Nanobody mutations against HypA

The target is the hydrogenase maturation factor HypA from Desulfovibrionales.

Target sequence: MHELSIAQSLLALIEDEMAKHGKEKLITVKVRHGRLSSVVPEALSMAFEVMTADSRLAGAALVMEETPVLLRCRDCSREFTPDPPTAAFAPCPGCGQELGHTVVSGRELYIEYLELE

Starting nanobody, numbered sequentially along the chain: AVQLQASGGGFVQPGGSLRLSCAASGFTDYIKRMGWFRQAPGKEREFVSAIWIATGDTYYADSVKGRFTISRDNSKNTVYLQMNSLRAEDTATYYCAAAELRPDSPVLRPYWGQGTQVTVSS

Here is the predicted structure of the unmutated complex.
């Protein structure tokens, strides 16, 4: 499953950071993700819980926050965030173009911060 | 490339129901959204409904909320539009659309299906 592979990558990064800082306990991992990353938050949370259950990371909180989609219009270059009702095929507020926009942000998937002890 | 095949249009009386289908084929791994637009004669194309393929989150135009339901099958390659309580104003050609975002491209690339006619008349 795609979320299991993502969770494995996140755990590797977390363990590297813990080792760099000489820390033994993970309290919180904050993950920022974009809607266009194709990450299902509930599935990633489940994968994280499963993978940490029998490790020193057990009981750590996974906090996830979604990054808004920012598009740049194909035709007039106006940057805009589509509202949720039309997010899939949002018209540019400047010229009305609905598709073919460049994604400026909203594809992200990264650890924003860790809380360690 | 992605091809979209829409079907399920037809003639129906006011208050009736229809179910549209849109099947995506080809390389569909990077499709992020699928949805429906419609265009009545002499009018601009308008948004009807959309679904995020990964999460299943759905969105509807105000004019169809409570009457239309978008859904997807288990494969996530086919979306459906269940249209209930149809009205004369719903008469239009309905188009399926998809948005693709490949890992190596910053552009949400559109794909459009052939239209399927929905006619609501006494």
């Amino acid at each position: 499953m795609h979320e299991l592979s993502i969770a494995q990558s996140l755990l590797a990064l977390i363990e590297d950071e813990m080792a760099k800082h000489g820390k033994e306990k993970l309290i919180t991992v904050k993950v920022r993700h974009g809607r266009l990353s194709s990450v299902v938050p509930e599935a990633l949370s489940m994968a994280f819980e499963v993978m940490t259950a029998d490790s020193r990371l057990a009981g750590a909180a996974l906090v996830m926050e979604e990054t808004p989609v920012l598009l740049r219009c194909r035709d007039c270059s106006r940057e805009f965030t589509p509202d949720p009702p039309t997010a899939a095929f949002a018209p540019c507020p400047g010229c009305g173009q609905e598709l073919g926009h460049t994604v400026v942000s909203g594809r992200e998937l990264y650890i924003e911060y860790l809380e360690l002890e | 490339a992605v091809q979209l095949q829409a079907s399920g249009g037809g003639f129906v009386q006011p208050g009736g129901s229809l179910r549209l289908s849109c099947a995506a084929s080809g390389f569909t791994d990077y499709i992020k959204r699928m949805g429906w637009f419609r265009q009545a004669p002499g009018k601009e194309r308008e948004f009807v409904s959309a679904i995020w393929i990964a999460t299943g989150d759905t969105y509807y135009a105000d004019s169809v909320k409570g009457r239309f339901t978008i859904s997807r099958d288990n494969s996530k390659n086919t979306v459906y539009l269940q249209m209930n309580s149809l009205r004369a104003e719903d008469t239009a050609t309905y188009y399926c659309a998809a948005a693709e975002l490949r890992p190596d491209s910053p552009v949400l690339r559109p794909y459009w299906g052939q239209g399927t006619q929905v006619t609501v008349s006494s």

Every complex here is a computed model, and every binding outcome is predicted from it rather than measured.

Design 1. E100D, in the binder's CDR3, leaves the prediction essentially unchanged. Neither glutamate nor the shorter aspartate holds a steady contact with the target, which probably explains the indifference. Elsewhere, binder R33 and F47 pick up contacts with target P84 and P85, to no evident benefit. The starting nanobody remains the current lead.

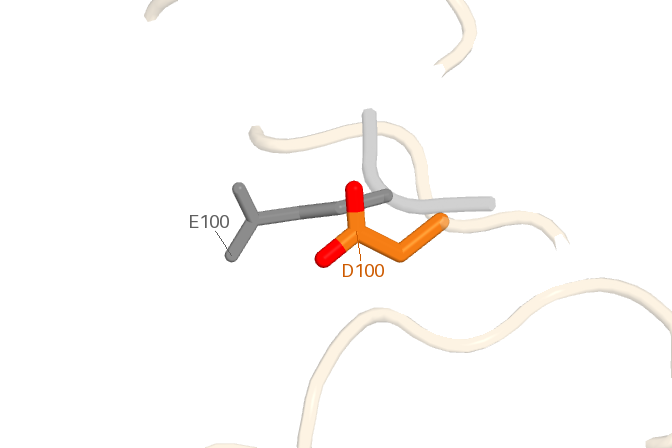
E100D, with the old side chain gray and the new one orange; target residues, blue in close-ups, are too distant to appear here. Here and below, any dashes link polar atoms that lie close in one sampled model; a bond that most other predictions lack is treated as absent in the text.

Design 2. The CDR3 mutation L108Y gives a predicted loss. In the current lead, L108 rests against target V103 while its backbone hydrogen-bonds to the backbone of target G100 and H101. The tyrosine variant cannot be placed reliably on the target, so a poor fit of the larger ring is only an inference.

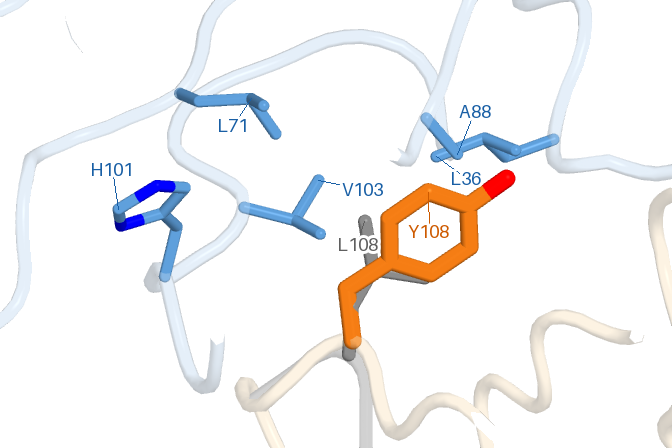
L108Y among target L36, L71, A88, H101 and V103.

Design 3. Y59T, in CDR2, is predicted to be neutral and is not kept. Threonine touches target P85 as tyrosine does, suggesting that this contact does not require an aromatic ring.

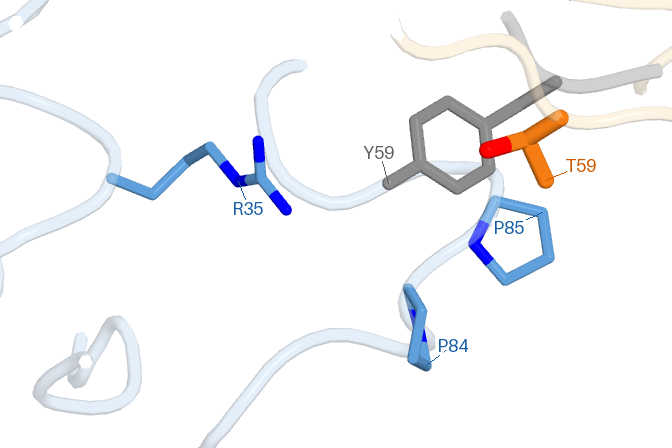
Y59T with target R35, P84 and P85.

Design 4. L108H in CDR3 brings a predicted loss. The model yields no trustworthy arrangement, leaving the fate of leucine's backbone bonds and its contact with target V103 unknown. Histidine and tyrosine both put a flat, partly polar ring where a branched aliphatic side chain seems to fit better.

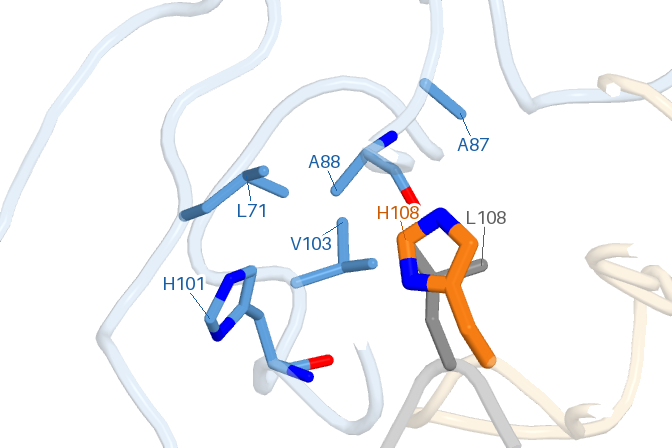
L108H with target L71, A87, A88, H101 and V103.

Design 5. With V107I in CDR3, the prediction holds level. Both side chains lie against target G100, and the extra carbon finds no new partner. The current lead keeps valine.

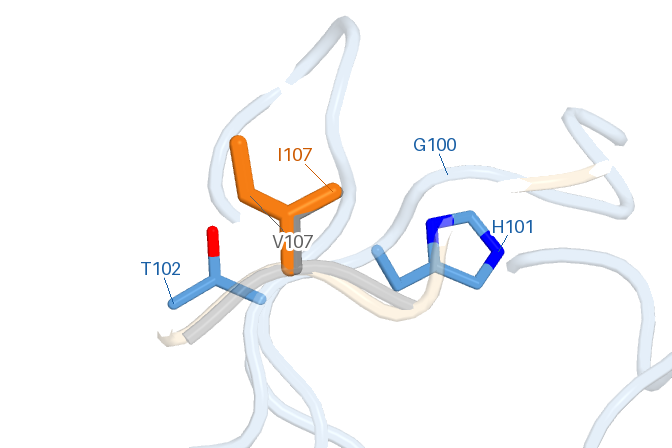
V107I beside target G100, H101 and T102.

Design 6. R33A in CDR1, W52Y in CDR2 and R102L in CDR3 together produce a predicted gain. Binder R33 hydrogen-bonds to the backbone of target A87 and lies along A87, A88 and F89, whereas alanine only grazes F89. At binder position 52, tyrosine keeps target R35 but trades L36 and A87 for P85. Position 102 retains its bond to target R107, which uses the binder's backbone. The contacts do not explain the gain, and no single mutation can be credited. All three enter the current lead.

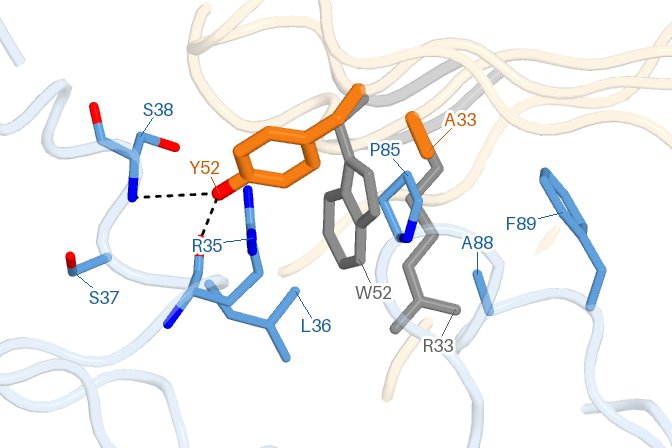
W52Y and R33A with target R35, L36, S38, P85, A88 and F89.

Design 7. A33Q in CDR1 yields a predicted gain. Alanine's glancing contact with target F89 gives way to glutamine lying against target T86. A longer, uncharged side chain plausibly reaches this target loop better. This design becomes the current lead.

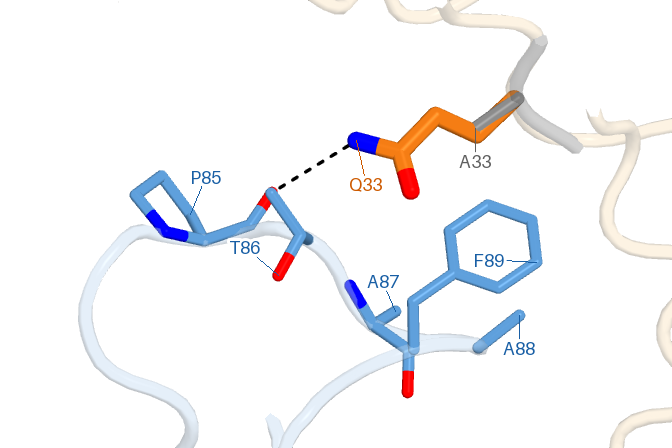
A33Q beside the target loop from P85 to F89.

Design 8. P106D, in CDR3, makes no appreciable predicted difference. The backbone pairing with target V103 persists, while proline's contact with target T102 is exchanged for a salt bridge to target R107. The two may offset each other, since a charge pair must also pay for shedding water. The current lead is unchanged.

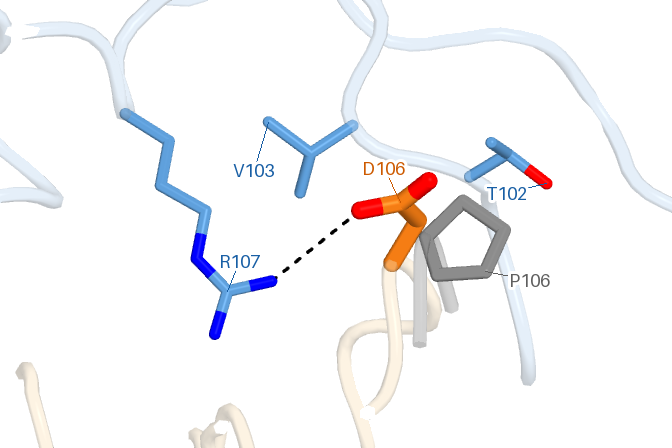
P106D with target T102, V103 and R107.

Design 9. Combining Y52L in CDR2 with A97M and L101Q in CDR3 causes a large predicted loss. In the current lead, Y52 leans on target R35 and hydrogen-bonds to the P85 backbone, A97 meets target F89, and L101 nestles against target L36, V103 and R107. The variant has no dependable modeled placement. Removing a ring, crowding F89 or putting an amide against nonpolar residues could each contribute, but the effects cannot be separated.

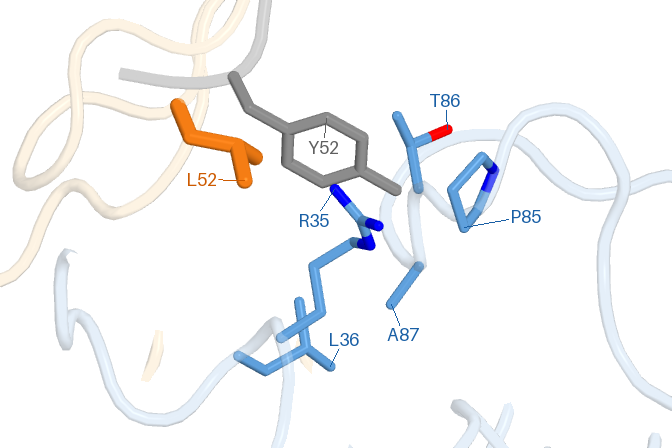
Y52L with target R35, L36, P85, T86 and A87.

Design 10. Q33A, Y52W and P106D, one in each CDR, add up to a predicted gain. Binder A33 touches target F89 in place of T86. W52 gives up tyrosine's hydrogen bond but covers target R35, L36 and P85. D106 keeps proline's contacts with target T102 and V103, this time without a salt bridge. Elsewhere, binder T55 gains a hydrogen bond to target R35, V107 reaches target R74, and L108 shifts from target V103 to L36. The broader tryptophan ring may help, though it is not tested alone. The combination becomes the current lead.

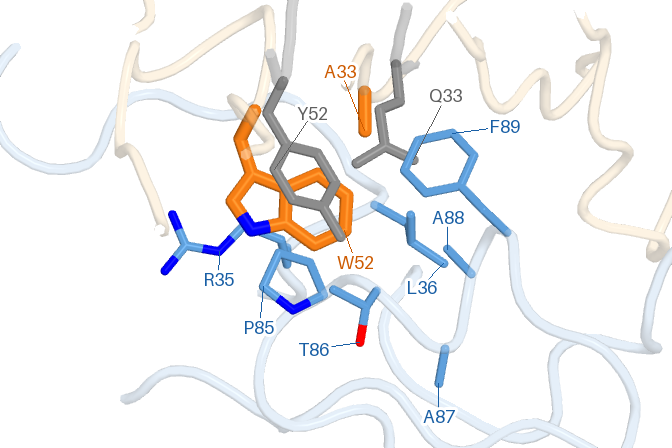
Y52W and Q33A with target R35, L36 and P85 through F89.

Design 11. A33I in CDR1, with D106L and P110E in CDR3, results in a predicted loss. Binder I33 still touches target F89. L106 preserves the backbone pairing with target V103 but leans on R107 instead of T102. E110 contacts target F89 and L99, where proline meets L99 and G100. Nearby, the contact between binder V107 and target R74 disappears. A carboxylate beside two hydrophobic side chains is a plausible cost, although the other mutations may share the blame. None is kept.

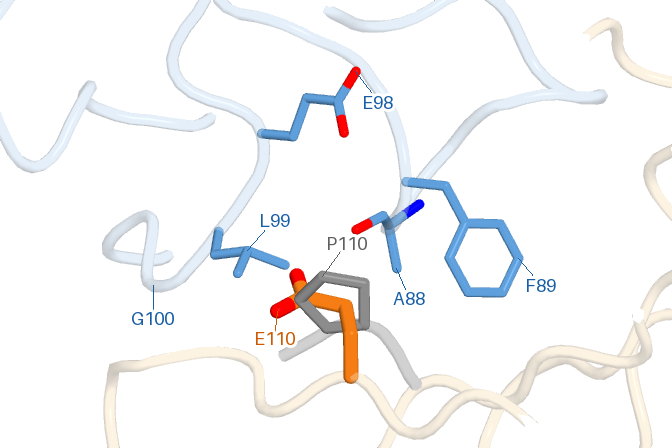
P110E with target A88, F89, E98, L99 and G100.

Design 12. A33Q, now alongside binder W52 and D106, delivers a predicted gain. Glutamine keeps alanine's contact with target F89, adds T86, and hydrogen-bonds to the backbone of target P85 and A87. Binder P110 also gains contact with F89. The neutral amide, able to donate and accept hydrogen bonds, appears well suited to this loop's available backbone groups. The mutation has now helped in two backgrounds and joins the current lead.

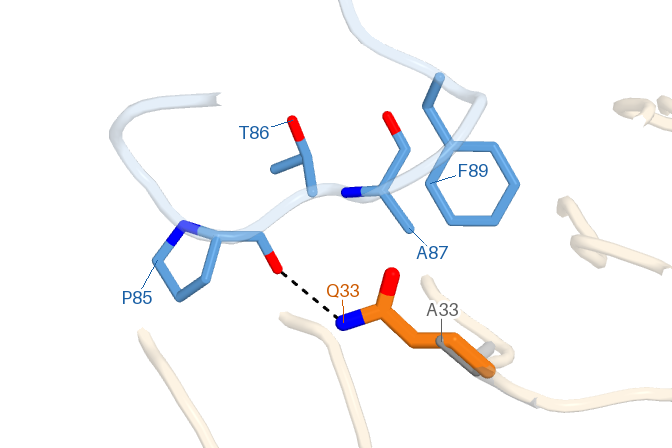
A33Q with target P85, T86, A87 and F89.

Design 13. On its own, the CDR3 mutation P110E is a predicted loss. Glutamate retains proline's contacts with target A88, F89 and L99 and adds a hydrogen bond to the target G100 backbone. Binder D106 swaps target T102 for a salt bridge with R107, while binder V107 and L108 lose target R74 and A88, respectively. The new polar bonds apparently fail to repay the removal of a rigid, nonpolar ring from a hydrophobic patch. Proline stays.

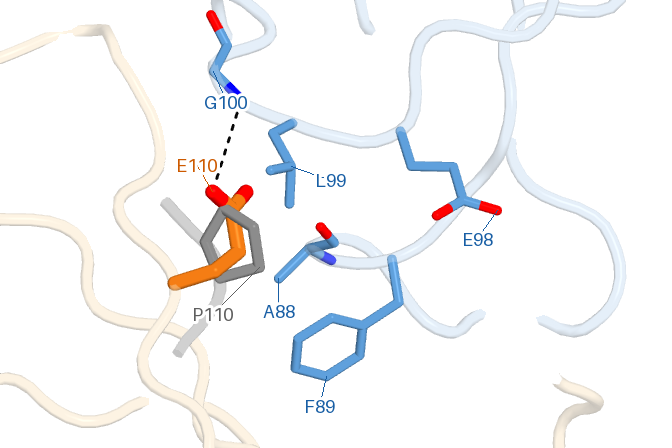
P110E among target A88, F89 and E98 through G100.

Design 14. L108F in CDR3 leads to a large predicted loss. In the current lead, leucine sits against target L36, A87 and A88 and pairs its backbone with target H101. Phenylalanine also reaches target L71 and V103, but the backbone bond disappears, as does the bond from binder K32 to the target L36 backbone. Since tyrosine, histidine and phenylalanine all lose here, ring shape is a likelier problem than polarity alone.

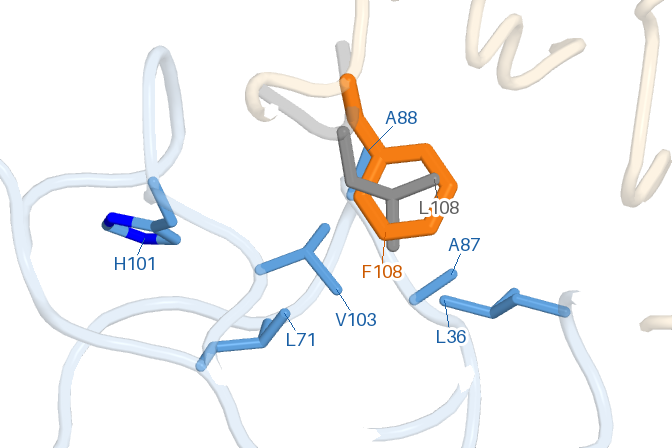
L108F with target L36, L71, A87, A88, H101 and V103.

Design 15. W52K in CDR2 carries a large predicted loss. Tryptophan spreads across target R35, L36 and A87. Lysine instead bonds to the R35 backbone and forms a salt bridge with target E66. Meanwhile, target R35 loses its hydrogen bond with binder T55 and its salt bridge with binder D57. The ring probably supports this network in a way that a slender, positive side chain beside an arginine cannot. Tryptophan is retained.

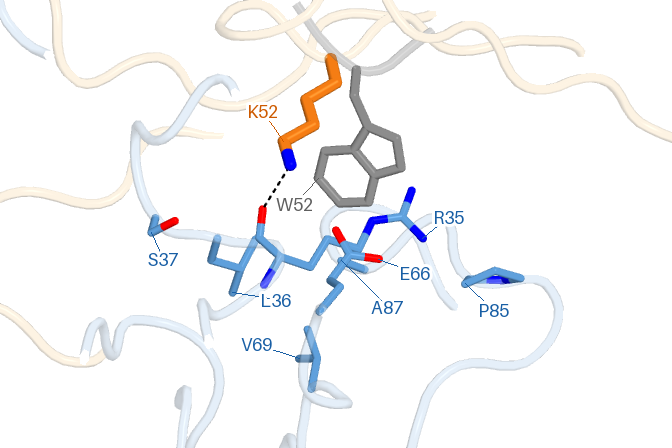
W52K with target R35, L36, E66, V69, P85 and A87.

Design 16. For K32F in CDR1, the predicted loss is large. Lysine lies along target L36 and hydrogen-bonds to its backbone and to target S38. Phenylalanine touches target L36 and A88 but supplies neither bond, and binder T55 loses its hold on target R35 and V40. Contacts gained elsewhere do not compensate, suggesting that this site needs lysine's polar tip as well as its hydrocarbon stem.

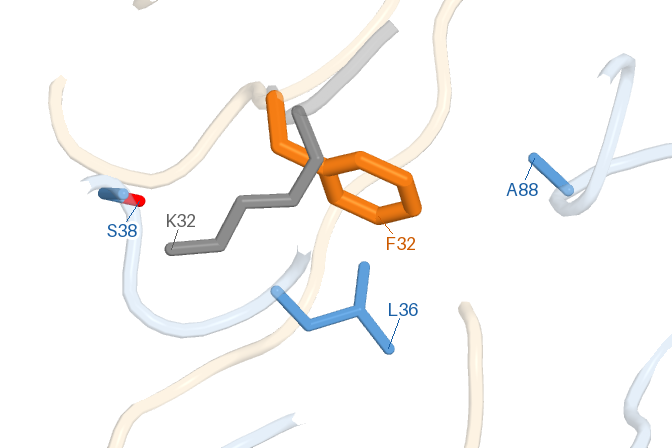
K32F with target L36, S38 and A88.

Design 17. P110N in CDR3 registers a predicted loss. Asparagine keeps target L99 and bonds to the target G100 backbone, but lets go of A88 and F89. Because a neutral amide loses just as glutamate does, charge alone is an unlikely explanation. Proline's rigidity and nonpolar surface probably matter more than the added hydrogen bond.

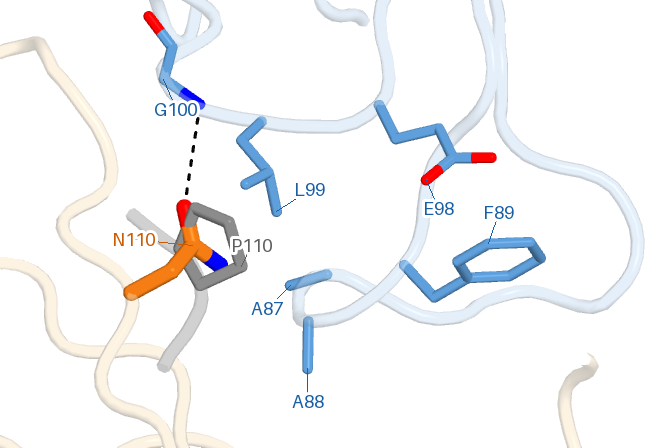
P110N with target A87, A88, F89, E98, L99 and G100.

The best overall is design 12, a large predicted gain over the start with a confidently modeled interface. Its net mutations are R33Q, R102L and P106D.

Final sequence: AVQLQASGGGFVQPGGSLRLSCAASGFTDYIKQMGWFRQAPGKEREFVSAIWIATGDTYYADSVKGRFTISRDNSKNTVYLQMNSLRAEDTATYYCAAAELLPDSDVLRPYWGQGTQVTVSS

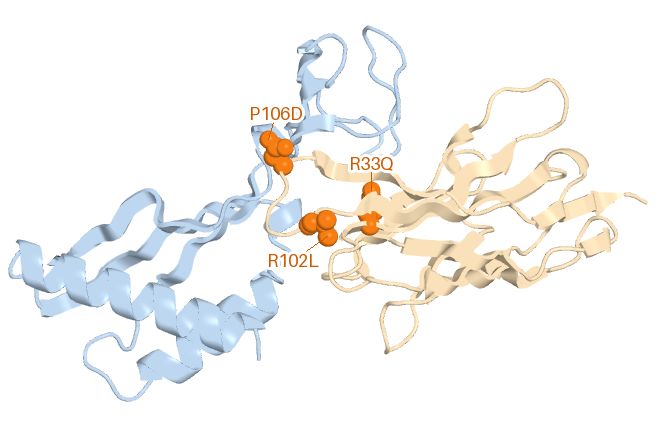
The whole final complex, with the target pale blue, the binder pale orange and side chains that differ from the start as orange spheres.

The predictions favor a binder that engages three parts of HypA. Around target R35, L36 and S38, they favor a hydrogen-bonding lysine at binder position 32 and an aromatic residue at 52, tryptophan in the best design, with binder T55, D57 and Y59 offering polar partners to R35.

Along the target loop from P85 to F89, they favor glutamine at binder position 33 to bond with the backbone, and proline at 110 against target A88, F89 and nearby L99. Binder F37, A97, A99 and W112 complete a nonpolar surround for F89.

At target H101 to V103 and R107, the models favor CDR3 backbone hydrogen bonds, with leucines at binder positions 101 and 108 providing nonpolar contact. Binder positions 59, 100, 106 and 107 tolerate the single mutations tried. The changes to avoid are rings at 108, phenylalanine at 32, lysine at 52 and polar replacements for proline at 110. An added contact or salt bridge brings no predicted gain when it comes at the expense of these features.